# Nanobody variants against a Moraxellaceae glycosyltransferase family 25 protein

The nanobody covered a largely helical surface of a glycosyltransferase family 25 protein from Moraxellaceae, where hydrophobic side chains lay among charged and polar ones. All structures and binding effects described here were computed, and experiments might show otherwise.

Target sequence: MLHIYIISLKQDIERRQAISKSLENLGLKFIFIDAIYGKELSEDFIKITRDKSRGGILNRGFSATPGEIGCTLSHLKAYQDILDKHIDWACILEDDVILDERFETFIRTFQATELDPTSLYILGGQIDVSKDKIVKSIKNITVVGGQKFSKTIKSEGFIYGTCCYLMSSCLAEKLITLSQVNFIVADDWQYLVGNDVIQKIYLSEFVDHPSGHSNKSRLKKERELAALNKVSINP

Starting nanobody sequence: EVQLVESGGGLVQPGRSLTLSCAASGFDIFLYKMGWYRQAPGKQRELVAAIGPFGITYADSVKGRFTISRDNAKNSIYLQMNSLRPEDTALYYCAAKAVWSDSYQYWGQGTQVTVSS

Residues were numbered sequentially along each chain, without an antibody numbering scheme. Each mutant carried one swap in the binder and was compared with the parent sequence, meaning the best design up to that point.

## 1. Phe54→Asp

Phe54 in CDR2 rested against target Ile36, Glu40 and Leu41. For the Phe54→Asp mutant, predicted affinity held steady, and the parent sequence was kept. Asp54 only grazed target Glu40, while binder Asp28 gained a backbone-to-backbone hydrogen bond with target Gln180. The ring's packing may have been dispensable, or its loss offset by that bond.

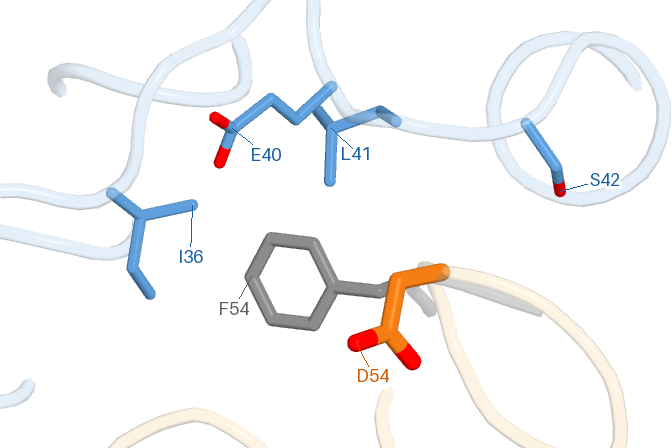
Phe54→Asp, with the old side chain in gray, the new one in orange and target Ile36, Glu40, Leu41 and Ser42 in blue. Throughout, dashed lines are the polar contacts of just the one model drawn; only those that persist from model to model count as bonds in the text.

## 2. Leu31→Ala

Leu31 in CDR1 lay against target Phe45. Essentially no change in binding was predicted for Leu31→Ala, which was not adopted. Ala31 still reached Phe45, but the binder docked differently, so the result said little about leucine's role in the original arrangement.

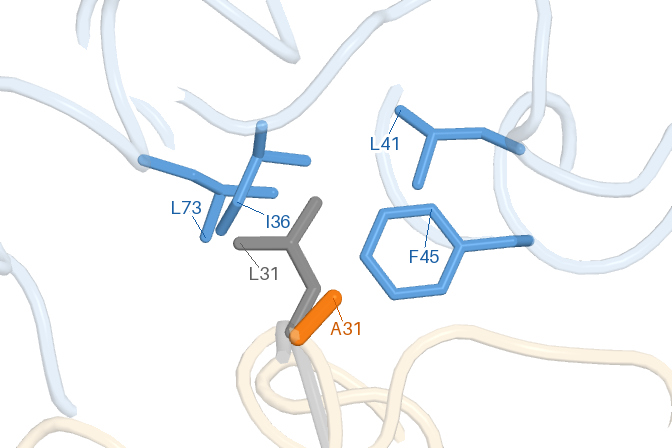
Leu31→Ala near target Ile36, Leu41, Phe45 and Leu73, with the old binder superimposed on the new pose.

## 3. Pro53→Leu

Pro53 in CDR2 contacted target Phe45, and its backbone formed two hydrogen bonds with target Ser42. Following Pro53→Leu, modelled affinity fell far below that of the parent sequence, which was retained. The binder could not be placed reliably, leaving no contacts from which to explain the loss.

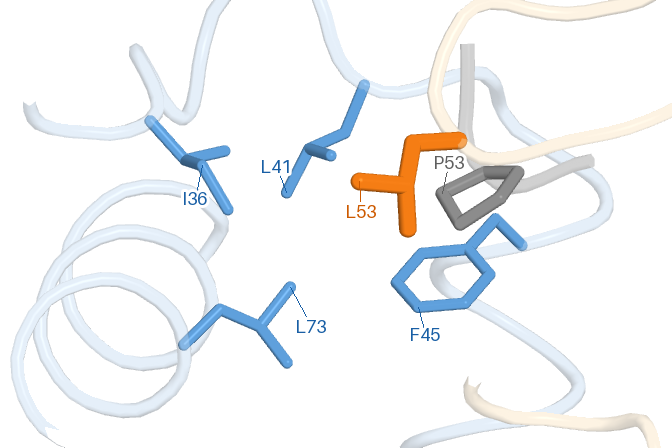
Pro53→Leu with target Ile36, Leu41, Phe45 and Leu73.

## 4. Pro53→Val

The same proline, beside target Ser42 and Phe45, was swapped for valine. For this mutant, predicted affinity was about level, and proline stayed. Val53 packed against target Leu41 and Phe45 and kept the backbone-to-backbone bond with Ser42. Valine, close to proline in size, probably fitted much the same space.

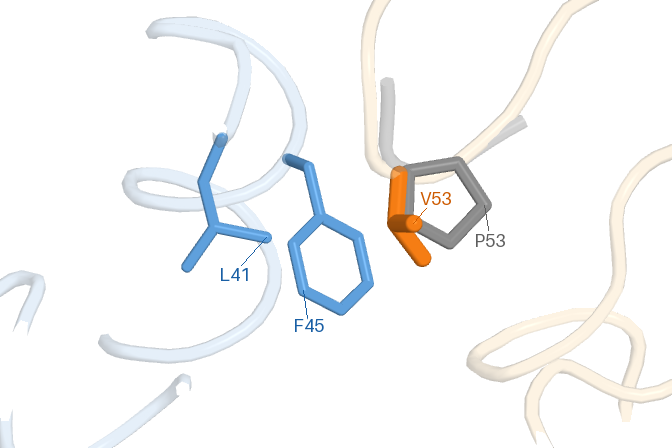
Pro53→Val with target Leu41 and Phe45.

## 5. Ser101→Arg

Ser101 in CDR3 made only glancing contact with target Gln80. The computed change in binding for Ser101→Arg was an increase, and this mutant became the parent sequence. Arg101 lay along target Gln80 and formed a salt bridge with target Asp84, while binder Tyr32 gained a hydrogen bond to target Gln180. The likely advantage was a long, positively charged side chain reaching a carboxylate beyond serine's range.

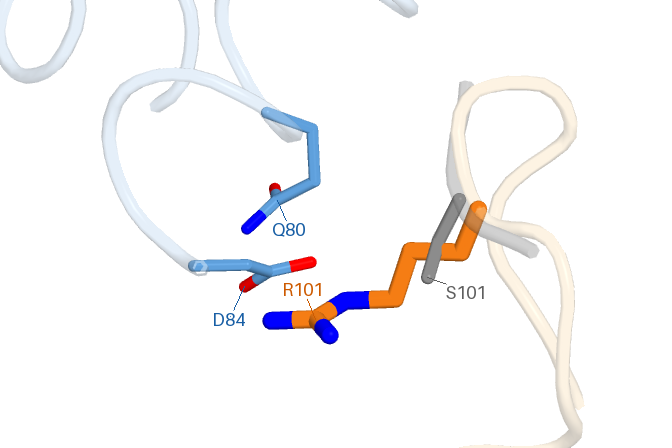
Ser101→Arg with target Gln80 and Asp84.

## 6. Gly55→Tyr

Gly55 in CDR2 scarcely met target Ser42. Relative to the parent sequence, expected affinity was maintained after Gly55→Tyr, and glycine was kept. The binder adopted another pose, in which Tyr55 contacted target Phe45, Ile48 and Lys52 and shared a backbone hydrogen bond with Gln180. These contacts apparently substituted for the earlier arrangement without improving on it.

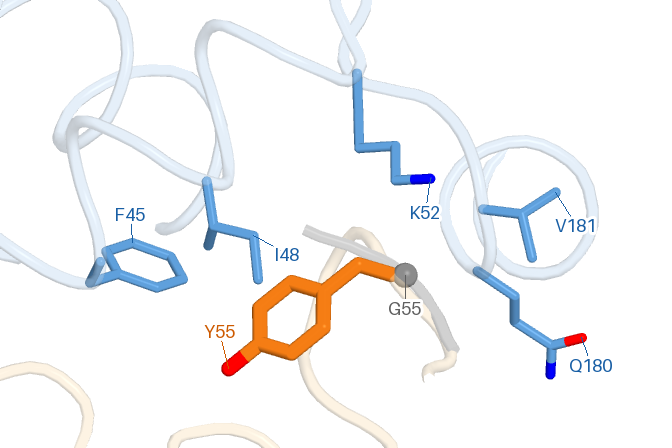
Gly55→Tyr near target Phe45, Ile48, Lys52 and Gln180, with the old binder superimposed on the new pose.

## 7. Pro53→Tyr

Tyrosine replaced the CDR2 proline that engaged target Ser42 and Phe45. For the Pro53→Tyr mutant, predicted affinity declined, and the swap was dropped. Tyr53 preserved the Phe45 contact and one of the Ser42 bonds. Elsewhere, binder Phe30, Tyr32 and Trp100 lost interactions with target Asn182, Gln180 and Ser179, respectively, suggesting that accommodating the ring loosened the other loops.

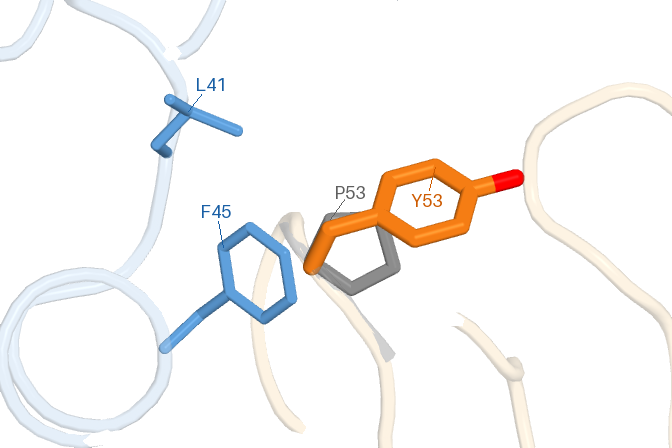
Pro53→Tyr with target Leu41 and Phe45.

## 8. Pro53→Met

Pro53, still against target Ser42 and Phe45, was swapped for flexible methionine. The modelled effect on binding was a large decrease, so the parent sequence stood. In a different pose, Met53 touched target Phe45, Leu73, Ser179 and Phe183 but made no bond with Ser42. The longer side chain may not have fitted the original site.

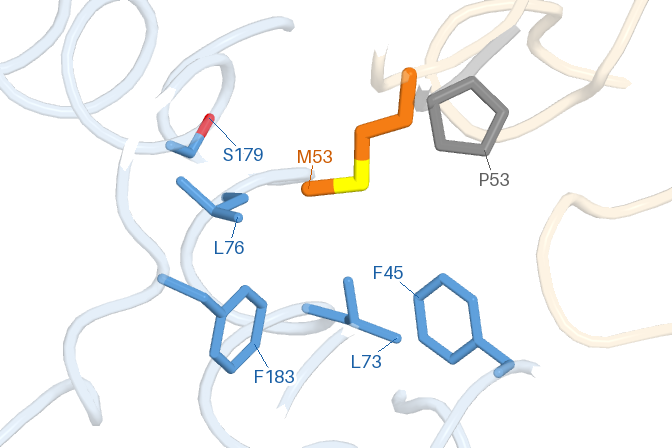
Pro53→Met near target Phe45, Leu73, Ser179 and Phe183, with the old binder superimposed on the new pose.

## 9. Trp100→His

Trp100 in CDR3 sat among target Leu76, Lys77, Gln80, Ile176, Ser179 and Gln180 and hydrogen-bonded to Gln80. Following Trp100→His, computed affinity decreased relative to the parent sequence, and tryptophan was kept. His100 preserved the hydrogen bond but no longer reached Ser179 or Gln180. The pose shifted, and binder Phe30 lost target Val181 and Asn182. The smaller, more polar ring probably filled this site less well.

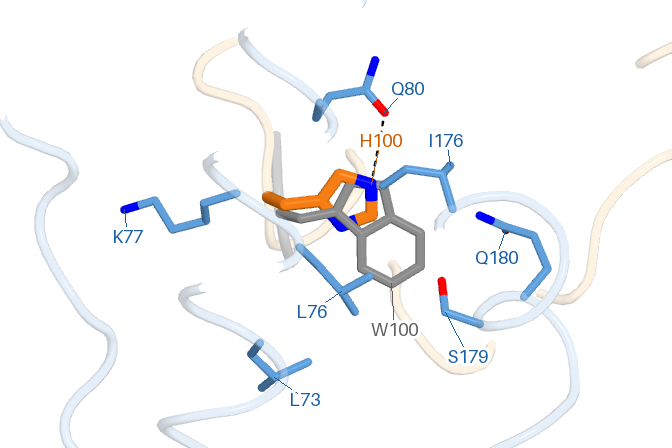
Trp100→His with target Leu76, Lys77, Gln80, Ile176, Ser179 and Gln180.

## 10. Phe54→Tyr

This swap added a hydroxyl to the CDR2 ring that touched target Ile36, Glu40 and Leu41. For the Phe54→Tyr mutant, predicted affinity improved, and the swap was carried forward alongside Arg101. Tyr54 contacted only Glu40 and Leu41, while binder Asp28 picked up packing against target Val181. The hydroxyl showed no hydrogen bond to the target, and the contacts did not clearly explain the gain.

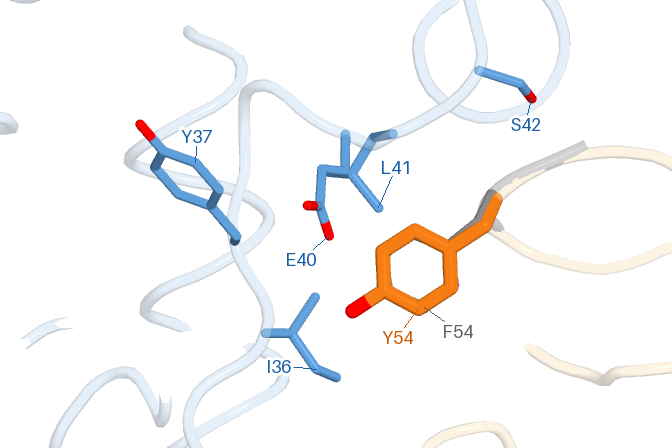
Phe54→Tyr with target Ile36, Tyr37, Glu40, Leu41 and Ser42.

## 11. Pro53→Trp

In the updated parent sequence, Pro53 touched target Phe45 and shared one backbone hydrogen bond with target Ser42. The predicted change in binding for Pro53→Trp was a decrease, and the swap was discarded. The binder docked differently, placing Trp53 against target Phe45, Leu76, Ser179 and Gln180. The bulky indole was probably hard to accommodate while keeping the Ser42 bond.

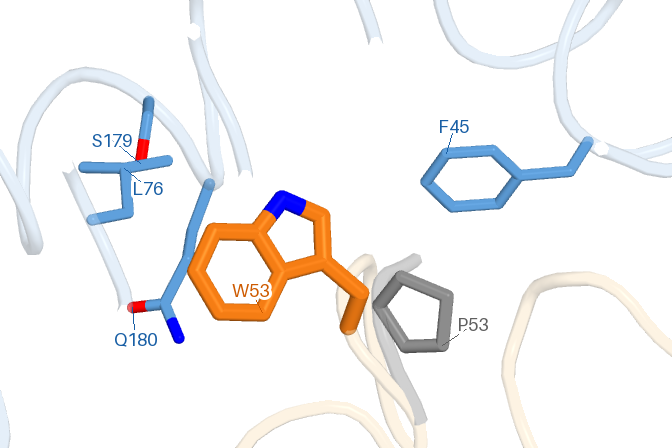
Pro53→Trp near target Phe45, Leu76, Ser179 and Gln180, with the old binder superimposed on the new pose.

## 12. Asp28→Ala

Asp28 in CDR1 formed a salt bridge with target Lys52 and touched target Val181. Following Asp28→Ala, modelled affinity rose above that of the parent sequence, which this mutant replaced. Ala28 gave up the salt bridge, kept Val181 and gained a backbone-to-backbone hydrogen bond with target Gln180. Binder Phe30 added contacts with target Thr49 and Phe183, although binder Leu31 lost target Leu73. A small, neutral residue may have let CDR1 settle more snugly, outweighing the lost charge pair.

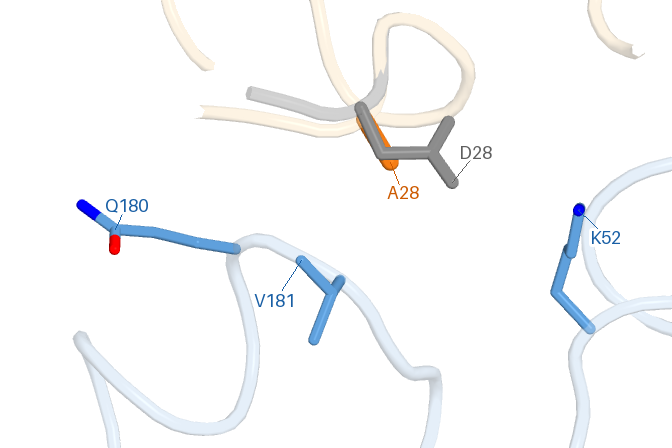
Asp28→Ala with target Lys52, Gln180 and Val181.

## 13. Trp100→Tyr

Binder Trp100 now contacted target Leu76, Lys77, Gln80, Ile176 and Ser179, with its hydrogen bond to Gln80 intact. For the Trp100→Tyr mutant, predicted affinity declined sharply, and tryptophan stayed. Tyr100 lost both that bond and the Ser179 contact. Binder Leu31 reached Ser179 instead, but binder Ala28 parted from target Gln180 and Val181, and binder Phe30 from target Phe183. An aromatic ring alone was apparently insufficient without the indole's shape and hydrogen-bond geometry.

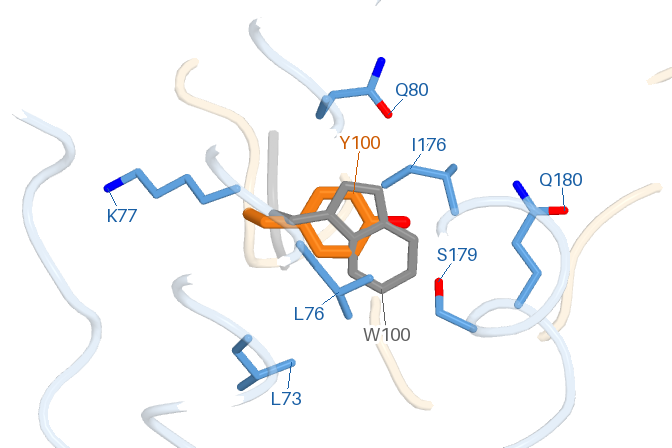
Trp100→Tyr with target Leu76, Lys77, Gln80, Ile176 and Ser179.

## 14. Tyr32→Gln

Tyr32 in CDR1 only brushed target Gln180 in the parent sequence. The computed effect of Tyr32→Gln was weaker binding, so tyrosine was retained. Gln32 made no consistent contact with the target. Binder Trp100 gained target Leu73, but binder Ala28 lost target Gln180 and Val181, and binder Phe30 lost target Thr49. Tyrosine may therefore have acted indirectly, by supporting the shape of CDR1.

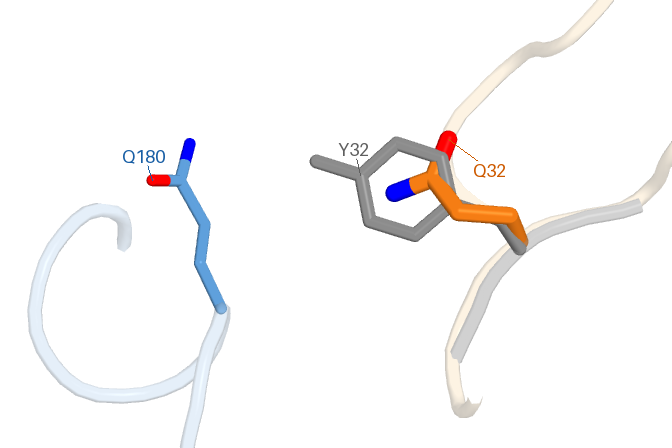
Tyr32→Gln with target Gln180.

## Final design and preferences of the target

The best design combined Asp28→Ala/Phe54→Tyr/Ser101→Arg. It had a confidently modelled interface and was predicted to bind far better than the starting nanobody.

Final sequence: EVQLVESGGGLVQPGRSLTLSCAASGFAIFLYKMGWYRQAPGKQRELVAAIGPYGITYADSVKGRFTISRDNAKNSIYLQMNSLRPEDTALYYCAAKAVWRDSYQYWGQGTQVTVSS

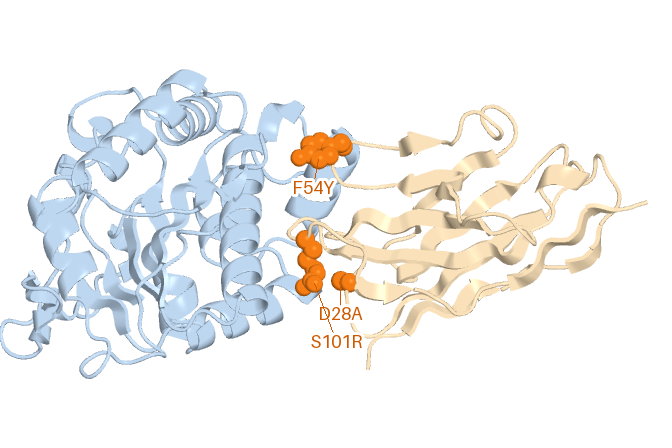
The final complex, with the target in pale blue, the binder in pale orange and the side chains changed from the start as orange spheres.

In CDR3, the predictions favored Trp100, which bridged target Leu76 and Ile176 while bonding to Gln80, and a long, positive Arg101 facing target Asp84. In CDR1, they favored a small, neutral Ala28 beside target Gln180 and Val181, together with aromatic Tyr32. Binder Phe30 also packed broadly, though it was never varied. In CDR2, they favored a compact proline or valine at position 53, with its backbone bonded to target Ser42, and tyrosine at position 54.

The predictions disfavored histidine or tyrosine at binder position 100 and glutamine at position 32. They also disfavored every side chain larger than valine tried at position 53, although size alone did not set the penalty, since leucine and methionine fared worse than the aromatic residues.